# Substitutions in a minibinder against phosphoglycerate mutase

The binder covers a surface of helices and loops on phosphoglycerate mutase from Nostocales, where exposed backbone groups lie among hydrophobic side chains. All structures and outcomes here are model predictions, not experimental results.

Target sequence: MYFKLEKSTGTRVILLRHGESTFNALGLYQGSSDESVLTAIGRRDARITGKFLQKIAFDAAYISSLKRARETAKEIFAVMAVQPREILISDKLRENDLPIWQGLAFAYVRATFPEAYQVWKQRPHEFYIQIDGETKFYPALDLYQRVQEFWQEVLPKHLGQTLLVIAHGGTNRALISTALGISPAFYHCWQQSNCGISVLNFADGSLGSAKLEAMNLNHHLSWEREGRRRVFKRKVSQRFTLRGAEV

Starting binder, 72 residues: MSEAIIKLIEQIIKLEERIKFNKKLLKKAEKSPKPHSIFGKERIKALKDQIKEEKKEAEKAMKKLKKELKKE

This is the structural model for those sequences.
Amino acid sequence: MYFKLEKSTGTRVILLRHGESTFNALGLYQGSSDESVLTAIGRRDARITGKFLQKIAFDAAYISSLKRARETAKEIFAVMAVQPREILISDKLRENDLPIWQGLAFAYVRATFPEAYQVWKQRPHEFYIQIDGETKFYPALDLYQRVQEFWQEVLPKHLGQTLLVIAHGGTNRALISTALGISPAFYHCWQQSNCGISVLNFADGSLGSAKLEAMNLNHHLSWEREGRRRVFKRKVSQRFTLRGAEV
Amino acid sequence: MSEAIIKLIEQIIKLEERIKFNKKLLKKAEKSPKPHSIFGKERIKALKDQIKEEKKEAEKAMKKLKKELKKE
């Protein structure tokens, strides 16, 4: 099964969230941490996604500099019939940076820092981390500024072309929001699964002409997800197979 | 194997892996340029506290697992 792009004269951007990472599987905040790498499932899903996209002739691919995104790209390109004409790494596509919470469990943060958590969830544009006495870092505002700069740099170079972007859940939310003129206050309103695909079309190639043509396409993974449940149960059983055995 | 036993095993594995990564991040935070700044202290404390809580949770889950295995 292959992804079919409908005919268009505009600039088309395929937004992909990286495959499952170790921190995804563990329910940990990742941010900019390269300790989070693809799981075996994440690598397999990336290869399935690469086969799903393989008939598209991408003019360029832009990849987040974080390891989990670069690993996803490696697996995708290994199975694609036609390589993108250009492959570029961009620091502007890095995930939402949450340095105080990186490595902490979602449940732990919610329970231990309930007021900060509520600001992050309800008013993400107001959430900040105190770096030093007078310096505040605003993760959502930083991310939106970086992705706005990404659009301003990239769109003029690719009028009428088809691009692949491999990034993160938060980054793809911000890319969609900035393209559509939606406030960072709504940052948490969209979700994209690992190896999920969203599609933007810029009718005249300018930022102001964006339309969201698809959000979080992931049906290309459905059959493989059932197989993964069986494999996971077998691995768990193998580690603890013998009743009374100390595995 | 019952579903209850499988879920306890999954929980224990998950907690053990979380502790592994948290210990790595704690070492990095302790070696950061400003570990005694407001940010550095809060970061280190949060990682230490989470590791402590995860160890307690893993011990409780292991005790529950042993009880469930005796039933079967």

The binder's first helix lies against target Phe23 and Leu26 and the helix carrying target Phe232 and Phe240. Its second helix covers the target segment from Pro99 to Tyr108. Each design is built from, and compared with, the best one so far, called the template.

## I6L/R43Y/Q50E

How would I6L/R43Y/Q50E change the interaction with the target?

Result: It is predicted to weaken it greatly, so the template stays. Binder Arg43 and Gln50 originally hydrogen-bond to the target backbone between Pro99 and Ala105, while binder Ile6 has no stable contact. The variant cannot be placed reliably, leaving the cause open.

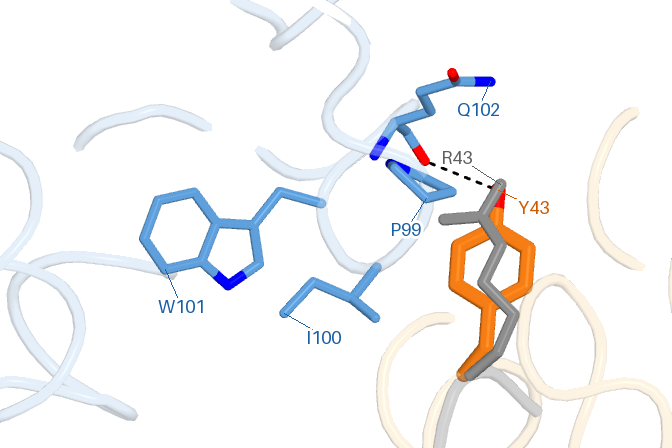
R43Y beside target Pro99, Ile100 and Gln102, with the old side chain gray, the new one orange and target residues blue. In every panel, a dashed line is a polar contact in that particular model; the text counts only contacts that most of the models share.

## F21Y/N22Q/Q50E

Does F21Y/N22Q/Q50E improve affinity?

Result: Yes, predicted affinity improves, and this becomes the template. Binder Tyr21 still rests on target Thr22, Phe23 and Leu26, and binder Gln22 keeps the hydrogen bond to target Gly103's backbone. Binder Glu50 loses its bond to that glycine but keeps one to target Ala105, against which it now also packs. These small shifts do not single out a cause.

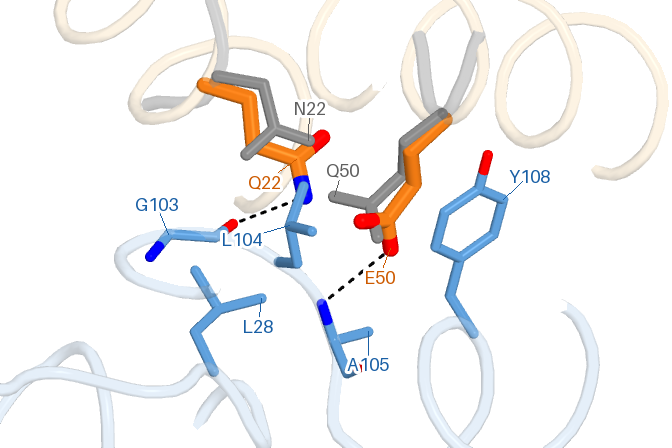
Q50E and N22Q near target Gly103, Ala105 and Tyr108.

## R18F/K28Y/L47I

Is R18F/K28Y/L47I a favourable change for binding?

Result: No, it is modelled as highly unfavourable and is discarded. No reliable pose emerges. Phenylalanine cannot reproduce binder Arg18's hydrogen bond to target Leu26's backbone, nor can tyrosine replace binder Lys28's salt bridge with target Glu35. Either loss may matter, as may reshaping binder Leu47 against target Leu104.

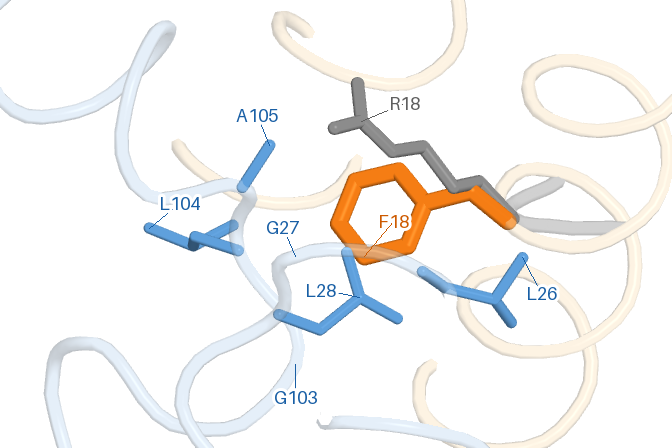
R18F, laid onto the earlier design's pose, near target Leu26 and Leu28.

## Y21L/R43M

Is Y21L/R43M likely to reinforce the interaction?

Result: No, it is predicted to undermine it, so the template stays. Binder Leu21 reaches target Phe23 but loses Thr22 and Leu26. Binder Met43 only grazes target Pro99 and Gln102, whose backbone arginine bonded. A new salt bridge from binder Lys24 to target Glu35 apparently cannot compensate.

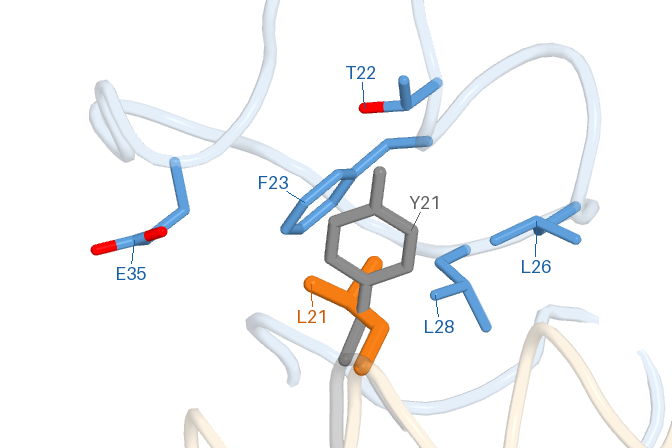
Y21L beside target Thr22, Phe23 and Leu26.

## E10D/R43Y/L69I

Does E10D/R43Y/L69I make a better or a worse binder?

Result: A better predicted binder, and the new template. Binder Tyr43 lies against target Ile100 and Gln102, keeping the hydrogen bond to Gln102's backbone but not Pro99's. Binder Asp10 still meets target Phe232, while binder Ile69 loses target Val247. With R43Y and Q50E both accepted, their earlier failure may reflect I6L or the different surrounding sequence.

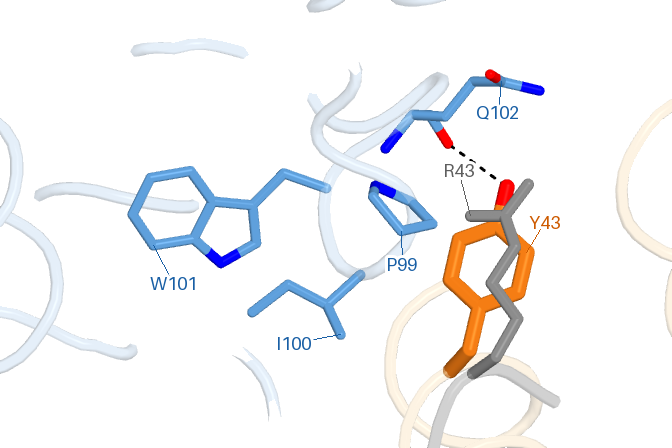
R43Y near the target stretch from Pro99 to Gln102.

## I9A/E53L

Does I9A/E53L favour or disfavour binding?

Result: It favours binding in the model, and both substitutions carry forward. Binder Ala9 touches target Val236 and Phe240, and binder Ile12 now reaches that phenylalanine too. Binder Leu53 meets target Tyr108, where glutamate had no stable contact. Added hydrophobic packing at either site could explain the gain.

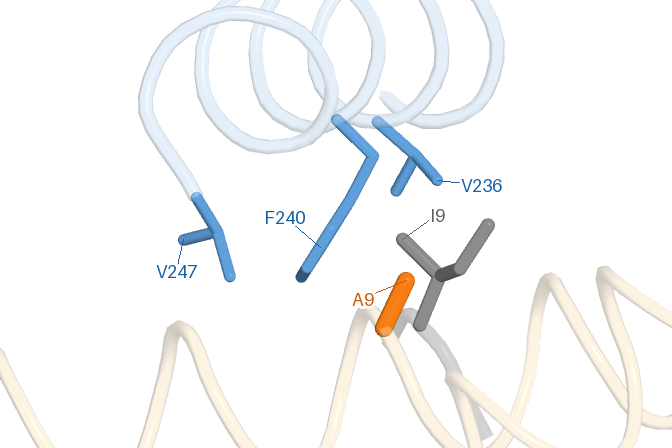
I9A beside target Val236 and Phe240.

## R18M/Y21F/Q22F

What would R18M/Y21F/Q22F do to the interaction?

Result: It is expected to weaken it sharply, so the template stays. The model finds no dependable placement. Binder Arg18 and Gln22 hydrogen-bond to the backbone of target Leu26 and Gly103, respectively, and their nonpolar replacements cannot. Losing both bonds may be costly, though binder Tyr21 also loses its hydroxyl.

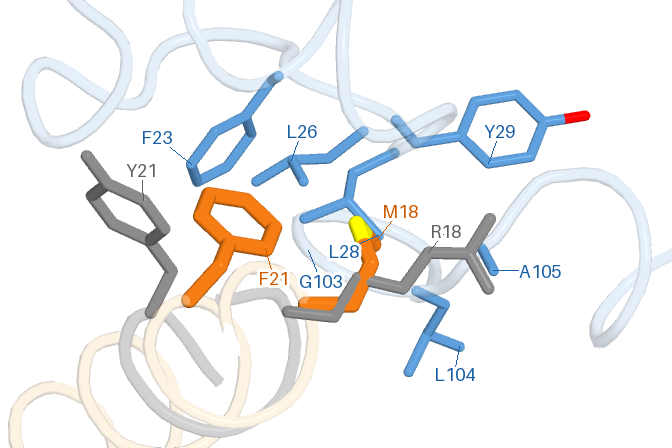
Y21F and R18M, laid onto the earlier design's pose, near target Phe23, Leu26 and Leu28.

## R18L/K24E/K28Y

Does affinity improve with R18L/K24E/K28Y?

Result: No, computed affinity drops steeply, and the design is discarded. Its pose is uncertain, so explanations are tentative. Binder Leu18 cannot make arginine's hydrogen bond, and replacing binder Lys24 with glutamate may repel neighbouring target Glu35. Binder Lys28 has no stable contact in this template.

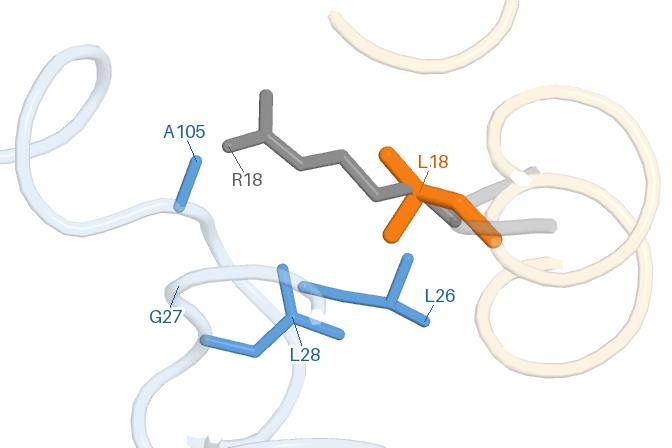
R18L beside target Leu26 and Leu28.

## E17L/A46I/E50V

Would E17L/A46I/E50V be favourable for binding?

Result: It is predicted to be neutral, so the template stays. Binder Ile46 extends beyond target Leu104 to Ile100 and Phe113. However, binder Leu17 loses a salt bridge to target Lys235, and binder Val50 loses the hydrogen bond to target Ala105. New packing may offset the polar losses.

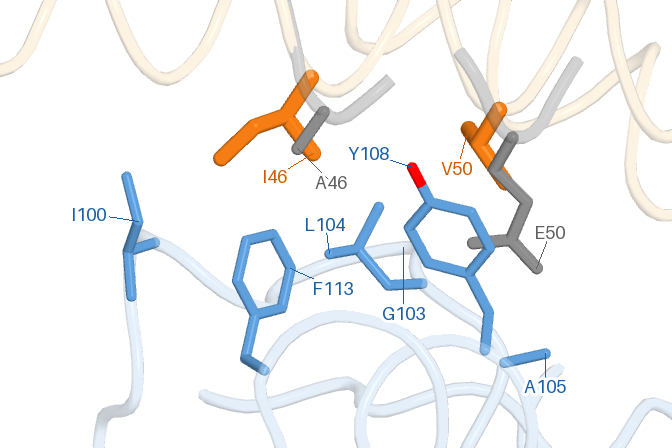
E50V and A46I near target Leu104, Tyr108 and Phe113.

## A9V/Y43F/E50D

Is the interaction likely to be reinforced by A9V/Y43F/E50D?

Result: No, it is badly undermined in the model, and the design is discarded. Binder Phe43, lacking tyrosine's hydroxyl, loses its hydrogen bond and packing with target Gln102. The shorter binder Asp50 still bonds to target Ala105 but leaves Leu104. Binder Val9 keeps alanine's partners. The losses along the loop are plausible causes, though neither is isolated.

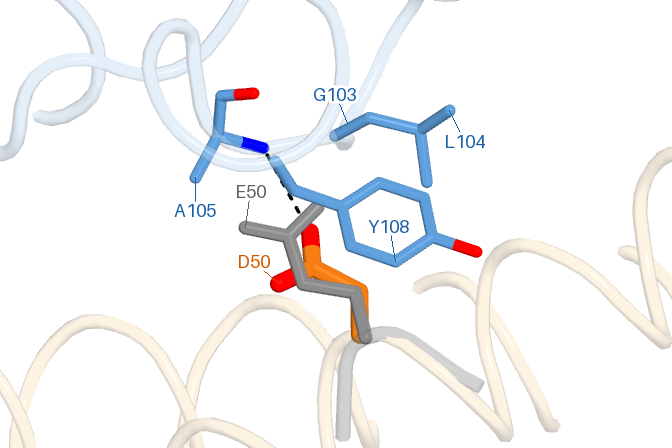
E50D beside target Leu104, Ala105 and Tyr108.

## I13F/L65I

Is the binder better or worse with I13F/L65I?

Result: Neither; predicted binding stays comparable, and the template is kept. Binder Phe13 adds contacts with target Phe232 and Lys235, while binder Ile65 stays against target Phe240. Broader contact along this target helix brings no evident benefit.

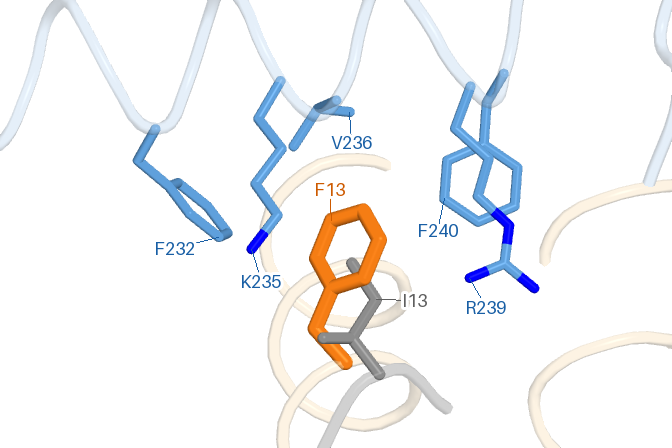
I13F near target Phe232, Arg239 and Phe240.

## I13F/F39A/E54N

Is binding favoured or disfavoured by I13F/F39A/E54N?

Result: Predicted binding is favoured, giving a new template. Binder Phe39 rested on target Pro99, Ile100 and Ile129. Alanine instead forms backbone-to-backbone hydrogen bonds with target Gln130 and Ile131, and binder Ile38 also bonds to the latter. Removing the ring plausibly lets the main chain approach this strand. Credit remains shared, although binder Phe13 touches only target Arg239 and binder Asn54 has no stable contact.

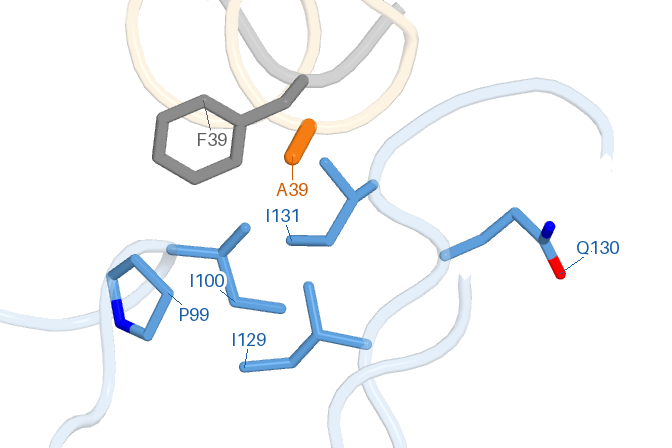
F39A near target Ile129, Gln130 and Ile131.

## A9L/I12Y/A46G

How would A9L/I12Y/A46G alter the interaction?

Result: It is predicted to weaken it greatly, so the template stays. Binder Leu9 adds target Val236, but binder Tyr12 loses target Phe240. Binder Ala46 sat against target Leu104 and Phe113, whereas glycine only brushes Leu104 and Tyr108. Lost packing may be responsible, and glycine can also destabilise a helix.

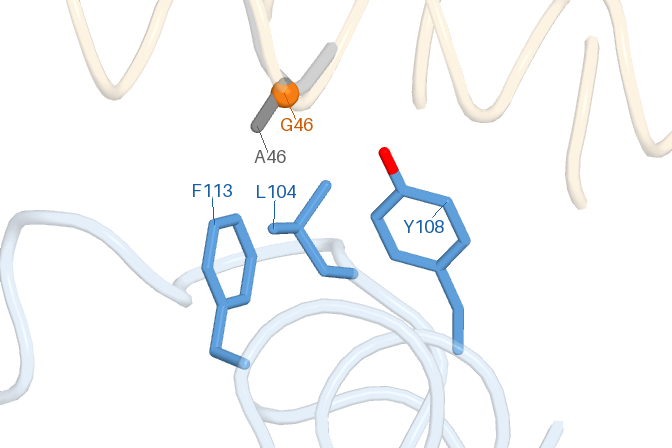
A46G beside target Leu104, Tyr108 and Phe113.

## A9G/Y43H/E50N

Does A9G/Y43H/E50N raise affinity?

Result: No, computed affinity is steady, and the template is kept. Binder His43 hydrogen-bonds to the backbone of target Pro99 as well as Gln102, suggesting that another polar ring can replace tyrosine. Binder Asn50 keeps the bond to target Ala105 but leaves Leu104, and binder Gly9 loses target Phe240.

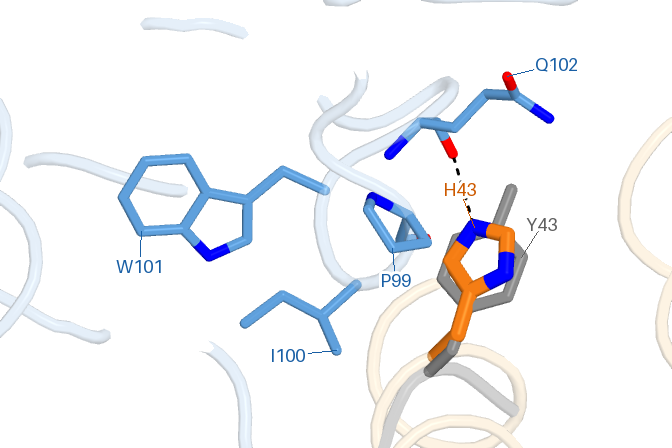
Y43H beside target Pro99, Ile100 and Gln102.

## D10E/R18M/E42Q

Is D10E/R18M/E42Q a favourable change?

Result: It is modelled as neither favourable nor harmful, so the template stays. Binder Glu10 and Gln42 retain target Phe232 and Ile100, respectively. Binder Met18 loses the backbone hydrogen bond but still lies against target Leu26 and Leu28. That bond thus appears dispensable here, despite the earlier failures of designs lacking it.

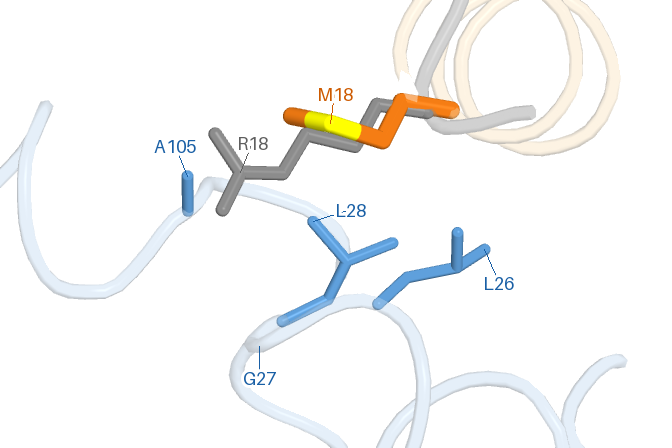
R18M near target Leu26 and Leu28.

## A39L/A46V/K66R

Is A39L/A46V/K66R likely to reinforce binding?

Result: No, it is expected to undermine it, and the design is discarded. Binder Leu39 returns to target Pro99 and Ile100, and the backbone bonds to target Gln130 and Ile131 vanish. Binder Val46 keeps alanine's partners, and binder position 66 still has no stable contact. This supports the inference that bulk at binder position 39 obstructs backbone pairing.

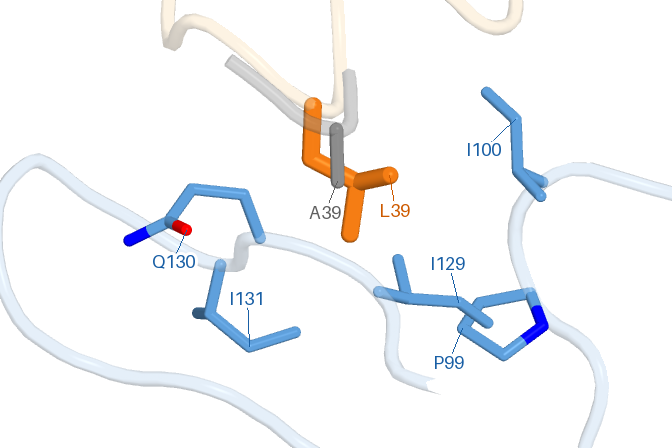
A39L near target Pro99, Ile100 and Ile131.

## What does this target want from a binder?

The best design comes from the I13F/F39A/E54N step and is predicted to bind far better than the start. Altogether it carries I9A/E10D/I13F/F21Y/N22Q/F39A/R43Y/Q50E/E53L/E54N/L69I.

Final sequence: MSEAIIKLADQIFKLEERIKYQKKLLKKAEKSPKPHSIAGKEYIKALKDEIKLNKKEAEKAMKKLKKEIKKE

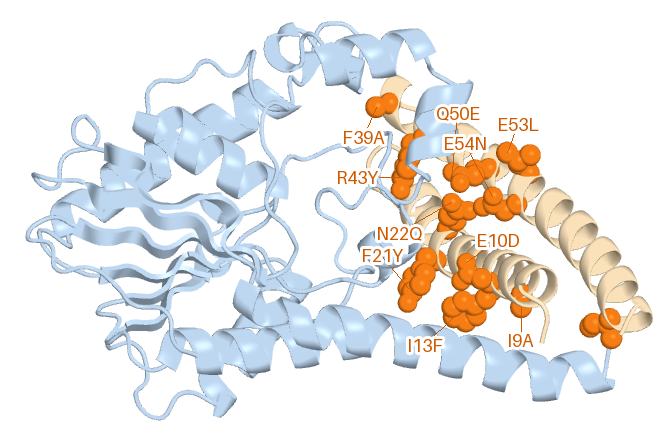
The final complex, with the target pale blue, the binder pale orange and side chains that differ from the start as orange spheres.

On the binder's second helix, the predictions favour a small residue at 39, allowing backbone pairing with target Gln130 and Ile131. Position 43 suits a side chain that both packs and hydrogen-bonds to target Gln102, such as tyrosine or histidine. Nonpolar residues at 46 and 53 cover target Leu104, Phe113 and Tyr108. Glutamate at 50 bonds to target Ala105, though asparagine and valine appear in comparable designs.

On the first helix, they favour an aromatic residue at 21 over target Phe23 and Leu26, an amide at 22 for target Gly103, and arginine at 18, where methionine can be tolerated. Binder Ala9 and Ile12 cover target Phe240.

The changes to be wary of are bulk at binder position 39, glycine at 46, a nonpolar residue at 43, and removing several polar side chains at once between 18 and 28. Because substitutions always come in groups here, each single-position preference remains an inference.